The starting design is a nanobody that lays its CDR3 loop across a largely hydrophobic patch of a Rhodobacterales protein containing a transcription elongation factor GreA/GreB C-terminal domain. CDR1 and CDR2 add contacts alongside. All structures and binding effects here are computed, not measured.

Target: MRTSNEMAIFAGRSGNEAAAIDSRAFASVETMRPLQSFLSKRDFWHLQELRRECAAIEGGVFPLLSHLIRAKLQDAYILNPKEEAGNVATLGSRVTYSIRGTAPQSRTLFDHGFAHDQGGIPIKTFLGVTLLGMKVGQTVQLLNASGTTEPLELVAIPWQVEAK

Starting nanobody: QVQLQESGGGLVQPGGSLRLSCTASESIRSLESVGWYRQISGKERELVARIITARGITDYSDSVKGRFTITRDNTKNTVYLQMNSLKRGDTAVYYCNAYGITFYDSEDIWGQGTQVTVSS

Predicted starting complex, target first:
């Protein structure tokens, strides 16, 4: 209760979203055990690039994202082309997911910049990085801004949109 | 929420120059991108130039390459658009844009726009 109120107060300020990030969220990322992720070779390479980009930025969500990406890459299983049979969330996939058991949402995972015009999930978010490489039916713990976790389930992959 | 304040628009002759400024209420280092879009009367808003903040990569529309330069001053939380060799086709309302990243999503923030008119 007190923690939720404190995060709401900080999040309500007209400040930098990164400046409102709770230090407990950072500590949670540092102690989280990586869950198995299933990455195409392309997506593995993309995450390596994103990790470098995030590590070069000292502010915002980017230091936390860099740590999350590192953890995801550490034990990733690299899919071969035959294993990319549409049950693993890849960059450009439209994914149906549920957070904390709520009504599922469908959105597209995208790399950057232009996908905000399409209502997609930017890969450079905790939600985007966590979804990438999940299998349909998998549930993992998603870190939130309050420094706690909530279950994230990948419910379906209705289709994969060709990459831009 | 980030607030954007634009300045520098106005009337200019063809071949002239203008410099647009956009000051953000918080650090632009924490944004995914900052930049400029424009809306030419009767057309959809289009990208002019932006900085992708992670590595300072700049992205320009083909119609302005070589004539416009986007720069930033992180200490002033300000992004600039230097517009040289202006043409009548550059007449538009220019909007500052900030694209922010949150934990789960993203957010576009727009300035109110500043008019640039290129006329003889």
């Amino acid at each position: 209760m007190r923690t939720s109120n404190e995060m709401a107060i900080f999040a309500g300020r007209s400040g930098n979203e990164a400046a409102a990030i709770d230090s407990r969220a950072f500590a949670s990322v540092e102690t989280m055990r990586p869950l198995q992720s299933f990455l195409s070779k392309r997506d593995f390479w993309h995450l390596q690039e994103l990790r470098r980009e995030c590590a070069a930025i000292e502010g915002g969500v980017f230091p936390l994202l860099s740590h999350l990406i590192r953890a995801k890459l550490q034990d990733a299983y690299i899919l071969n082309p035959k294993e990319e049979a549409g049950n693993v969330a890849t960059l450009g996939s439209r994914v149906t997911y549920s957070i904390r058991g709520t009504a599922p949402q469908s959105r597209t995972l995208f790399d950057h910049g232009f996908a905000h015009d399409q209502g997609g999930i930017p890969i450079k978010t905790f939600l985007g990085v966590t979804l990438l490489g999940m299998k349909v039916g998998q549930t993992v713990q998603l870190l939130n801004a309050s420094g706690t976790t909530e279950p994230l389930e990948l419910v379906a992959i209705p289709w994969q949109v060709e990459a831009k | 929420q980030v607030q954007l304040q634009e300045s520098g628009g106005g009337l200019v002759q063809p071949g002239g120059s203008l410099r647009l400024s956009c000051t953000a209420s918080e650090s632009i280092r924490s944004l995914e991108s900052v930049g400029w879009y424009r809306q030419i009367s009767g057309k959809e808003r289009e990208l002019v130039a932006r900085i992708i903040t992670a590595r300072g990569i700049t992205d320009y529309s083909d119609s302005v390459k070589g004539r416009f330069t986007i720069t930033r001053d992180n200490t002033k939380n300000t992004v600039y658009l230097q517009m040289n060799s202006l043409k009548r086709g550059d007449t538009a309302v220019y909007y500052c844009n900030a694209y922010g990243i949150t934990f789960y999503d993203s957010e576009d923030i727009w300035g109110q726009g500043t008019q640039v008119t290129v006329s003889s």

Numbering runs sequentially along each chain, not by an antibody scheme. Residues belong to the nanobody unless marked as the target's.

The first mutant, Y104T, replaces a tyrosine that rests against target I99, L127, L142 and N144 and hydrogen-bonds to target E150 and the L143 backbone. It is a poorer predicted binder than the start, with no reliable placement on the target. Threonine is probably too short to reach those partners.

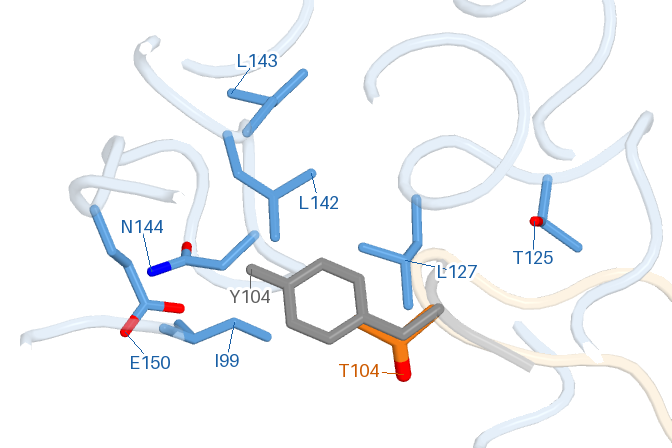
Y104T near target I99, L127 and E150, with the old side chain gray, the new one orange and target residues blue. In every panel, a dashed line is a polar contact in that particular model; the text goes by what most predictions agree on, which may be fewer bonds.

S30N enlarges a CDR1 serine that grazes target A18, G59, G60 and F62. Predicted binding is poorer, and no clear pose emerges. Such faint contacts do not explain the loss.

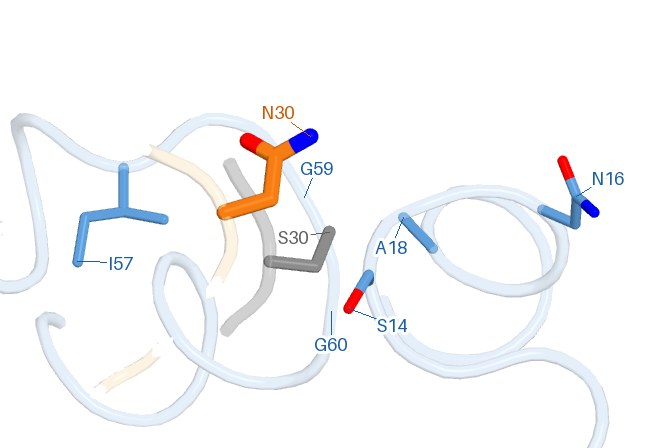
S30N beside target A18, G59 and G60.

R50G+R55V+Y104R removes an arginine touching target F114, another near the like-charged target R52, and the tyrosine. The result is a poorer predicted binder of uncertain placement. A charge may suit the tyrosine's hydrophobic site badly, though the edits cannot be separated.

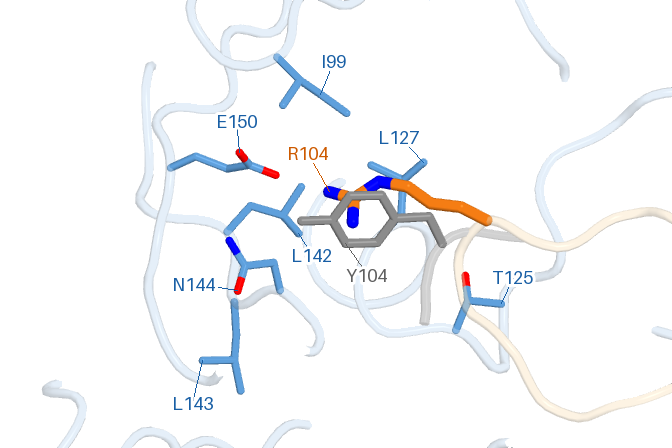
Y104R, overlaid on the earlier pose, among target I99, L127 and L142.

Y99R changes a CDR3 residue that brushes target F110, G113 and P122. This mutant is a better predicted binder and becomes the current lead. The arginine only skims target H116 and D117, while the nanobody shifts, bringing S30 against target G59 and ending E32's packing on target K124, though their salt bridge remains. The gain may come from repositioning or from attraction to the target's acidic D117.

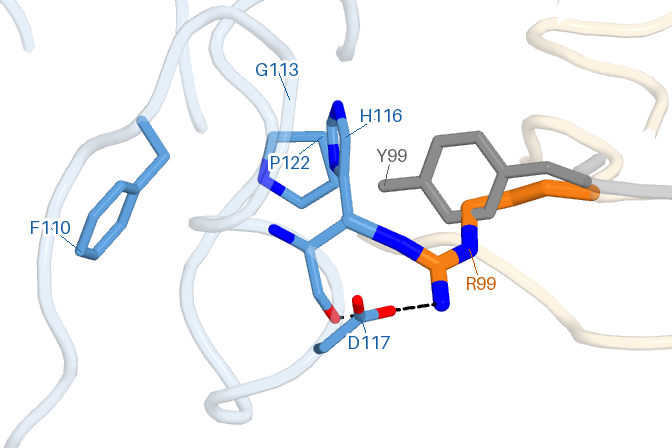
Y99R with target F110, H116 and D117.

In S30V+R55T+T102W, the old serine touches target G59, the arginine forms salt bridges with target E49 and E53, and the threonine grazes target V61 and T125. Predicted binding is far poorer, with no dependable pose. Losing the salt bridges is one possible cause.

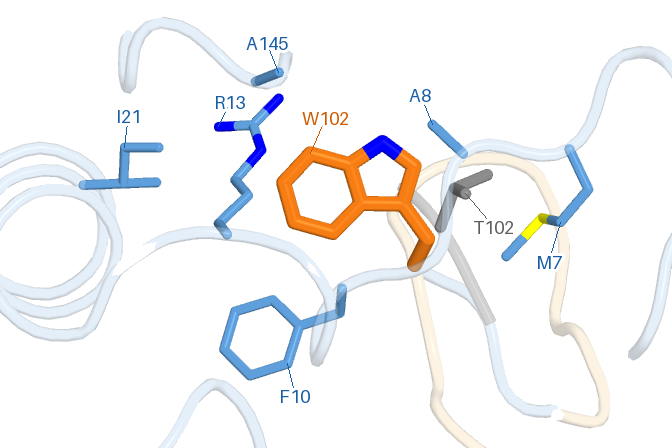
T102W near target M7, F10 and R13.

E32D+A54G+G100I+T102W alters the glutamate paired with target K124, an alanine against target I57, a glycine without a steady partner, and the lightly engaged T102. A better predicted binder results and takes over as the current lead. In a shifted pose, D32 keeps the salt bridge and lies against target F62 and K124, W102 meets target G12 and R13, and I100 brushes target N16. G54 makes only faint contact, while T53 settles on target I57 and S106 on target P122. Shorter side chains at 32 and 54 may permit a closer fit, but no single edit can be credited.

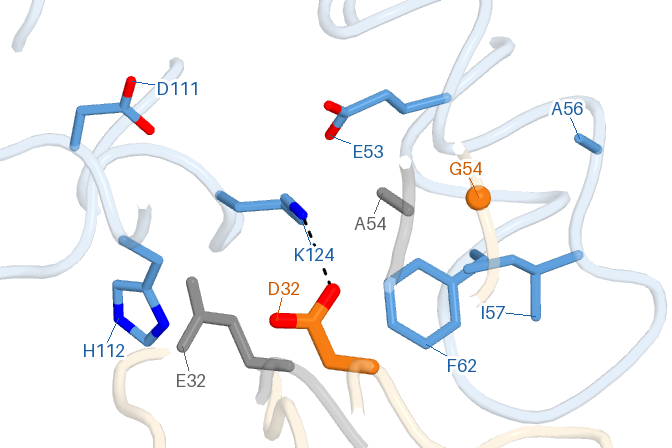
E32D+A54G with target I57, F62 and K124.

S30A removes the hydroxyl from the serine against target G59. Predicted binding is essentially unchanged, so the current lead keeps serine. Alanine makes the same contact, suggesting that the hydroxyl adds little.

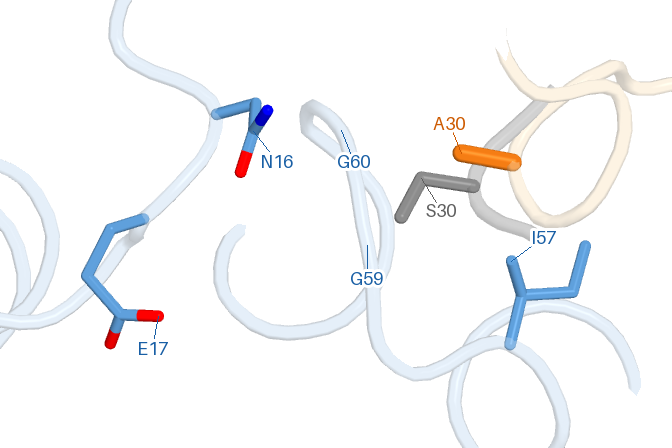
S30A beside target G59 and G60.

T53S+G54A+W102D+F103V edits two residues by target I57, the tryptophan on target G12 and R13, and a phenylalanine touching target V61, L64, F126, L143, N144 and A145. This is a far poorer predicted binder. V103 retains backbone hydrogen bonds to target F126 and L127 and packing against target F126 and A145, but the other new residues touch only lightly. As the pose moves, D32 and S106 also lose packing, so the damage may be cumulative.

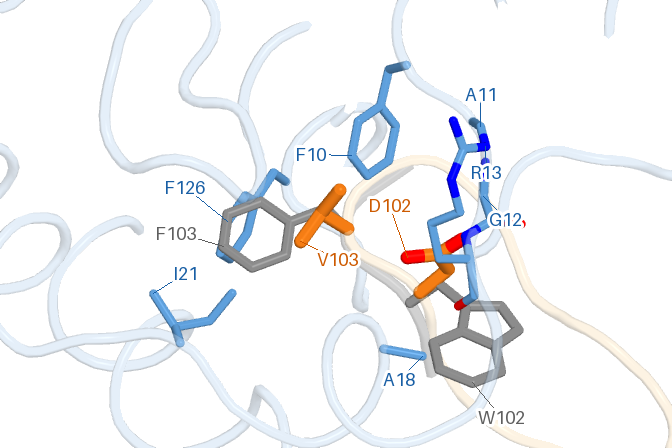
F103V+W102D with target G12, R13 and F126.

G54S adds a side chain where glycine skims target E53, A56 and I57. The mutant is a poorer predicted binder. Serine presses against target E53 and I57, but the nanobody shifts and T53 loses its hold on target I57. The new contacts seem to displace a more useful one.

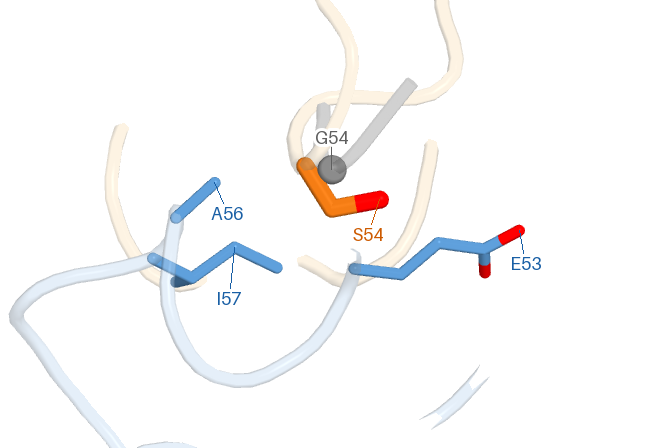
G54S beside target E53, A56 and I57.

I57S+F103A changes the nanobody's own I57, which has no steady partner, and the widely contacting phenylalanine. Predicted binding is better, and both edits enter the current lead. S57 stays unengaged and S106 leaves target P122. A103 keeps the backbone bonds and still touches target F126 and A145, so the ring appears dispensable. Valine kept these contacts too, and its companion edits may have caused that loss. The contacts do not explain the gain here.

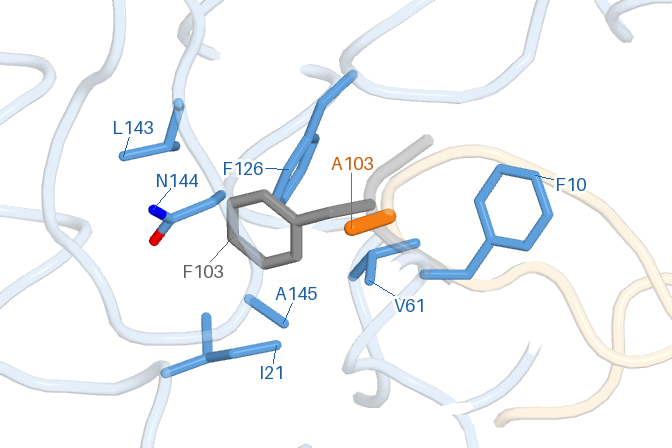
F103A with target V61, F126 and A145.

S30D+R55T+D108E replaces the serine on target G59, the arginine now resting on target E53, and an aspartate without steady contact. It is a better predicted binder and becomes the current lead. D30 adds a hydrogen bond to the target G59 backbone, T55 stays against target E53, and E108 grazes target H112. The pose adjusts so that R99 packs against that histidine and S106 hydrogen-bonds to it, while W102 leaves target G12. The new hydrogen bonds plausibly help, although no edit is tested alone.

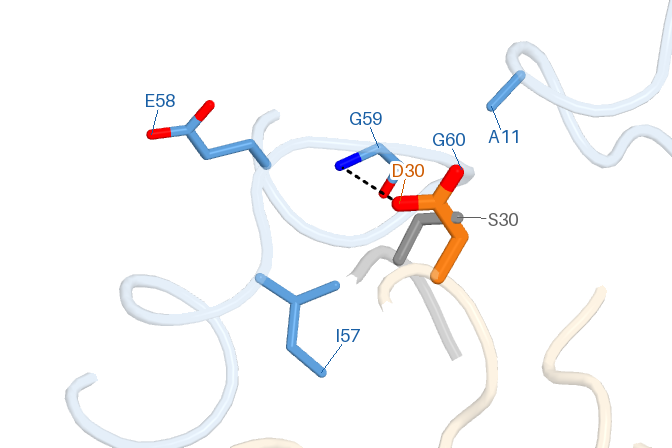
S30D beside target E58, G59 and G60.

Y104L puts leucine in place of the tyrosine, still held among target I99, L127, L142 and N144 and bonded to target E150. Predicted binding is far poorer, and placement becomes unreliable. Hydrophobicity alone is apparently insufficient here.

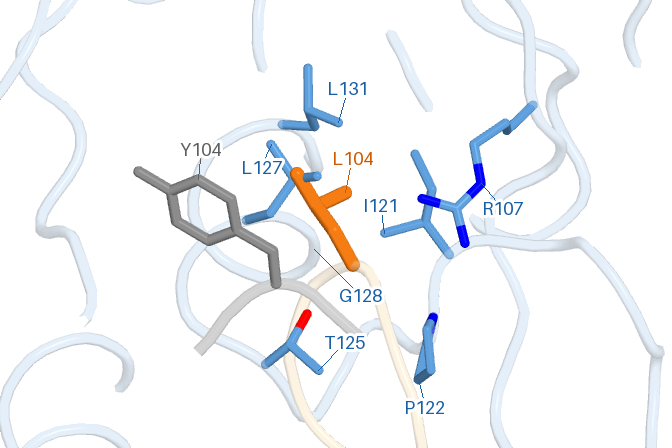
Y104L, overlaid on the earlier pose, near target P122, T125 and L127.

Y104F deletes only the hydroxyl of the tyrosine bonded to target E150. This yields a far poorer predicted binder. The pose shifts, the ring keeps only target N144 as a partner, and S106 loses its bond to target H112. The hydroxyl probably fixes the ring in its site, which would fit every replacement tried there.

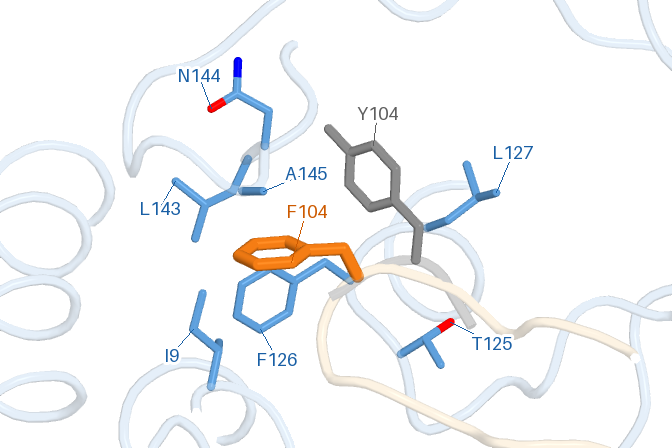
Y104F with target L127, L143 and N144.

R99S+I101S+Y104K+S106D changes two partners of target H112, the tyrosine, and an isoleucine lying against target V61, F62 and T125. The mutant is a far poorer predicted binder with no settled pose. Polar and charged replacements likely undo CDR3's hydrophobic packing, though losing Y104 could suffice.

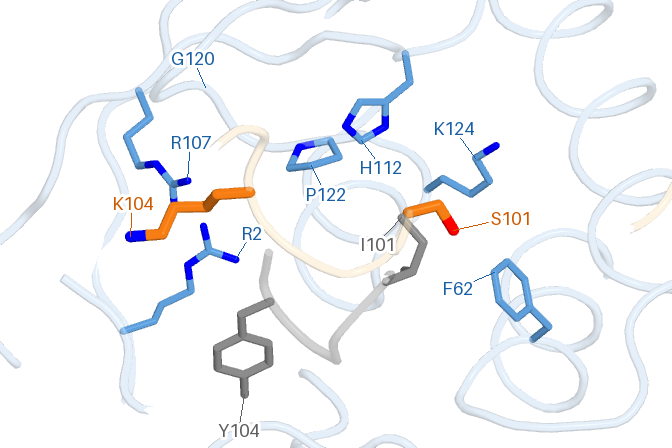
Y104K+I101S, overlaid on the earlier pose, with target F62, R107 and P122.

R29V+D32M replaces an arginine brushing target I57 and the aspartate that touches target F62 and pairs with target K124, near the like-charged target E53. Binding is predicted to be far poorer, and no trustworthy pose appears. Losing the salt bridge may outweigh any relief from repulsion, but R29V could also contribute.

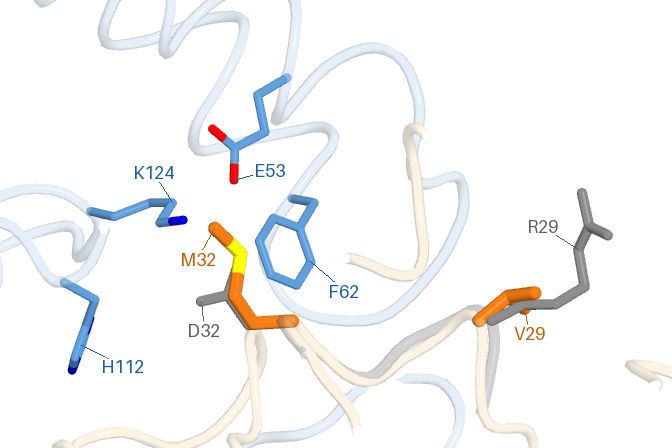
D32M+R29V, overlaid on the earlier pose, with target E53, F62 and K124.

L31Y+I101F introduces rings in place of a leucine grazing target I57 and the isoleucine on target V61, F62 and T125. A far poorer predicted binder results, without a clear placement. Crowding by either ring is a plausible cause.

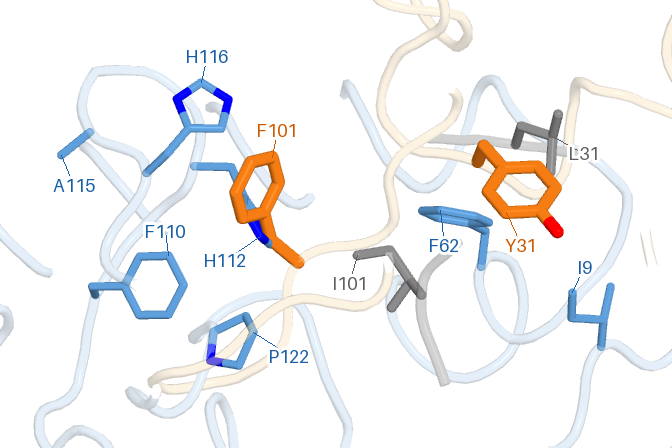
I101F+L31Y, overlaid on the earlier pose, near target F62, F110 and H112.

The best design overall carries S30D+E32D+A54G+R55T+I57S+Y99R+G100I+T102W+F103A+D108E. It is a far better predicted binder than the start, with a confidently modelled interface.

Final nanobody: QVQLQESGGGLVQPGGSLRLSCTASESIRDLDSVGWYRQISGKERELVARIITGTGSTDYSDSVKGRFTITRDNTKNTVYLQMNSLKRGDTAVYYCNARIIWAYDSEEIWGQGTQVTVSS

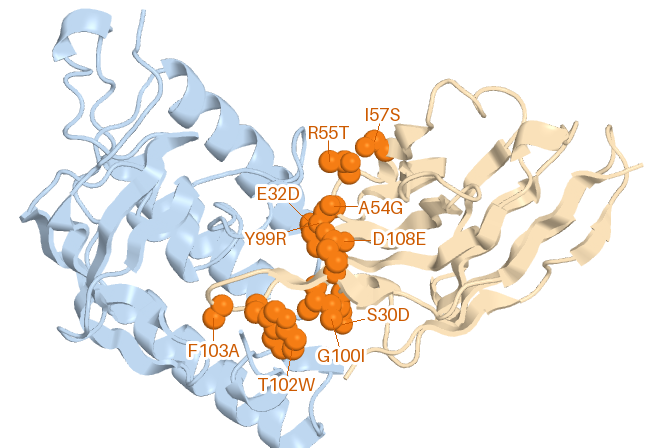
The final complex, with the target pale blue, the nanobody pale orange and side chains that differ from the start as orange spheres.

Against this target, the predictions favor an interface centered on CDR3. The clearest preference is tyrosine at 104, combining hydrophobic packing with a hydrogen bond to target E150. Around it, aliphatic I101 covers target V61 and F62, W102 touches target M7, and acidic D105 pairs with target R107. Alanine suffices at 103, where the backbone bonds to target F126 and L127, while R99 and S106 engage target H112.

In the other loops, the predictions favor aspartates at 30 and 32, facing target G59 and K124, although that evidence comes from combined edits. They also favor glycine at 54, between threonines lying on target I57 and E53. They argue against replacing Y104 or placing asparagine at 30 or serine at 54, and, less certainly, against removing the charge at 32 or making 101 polar or aromatic.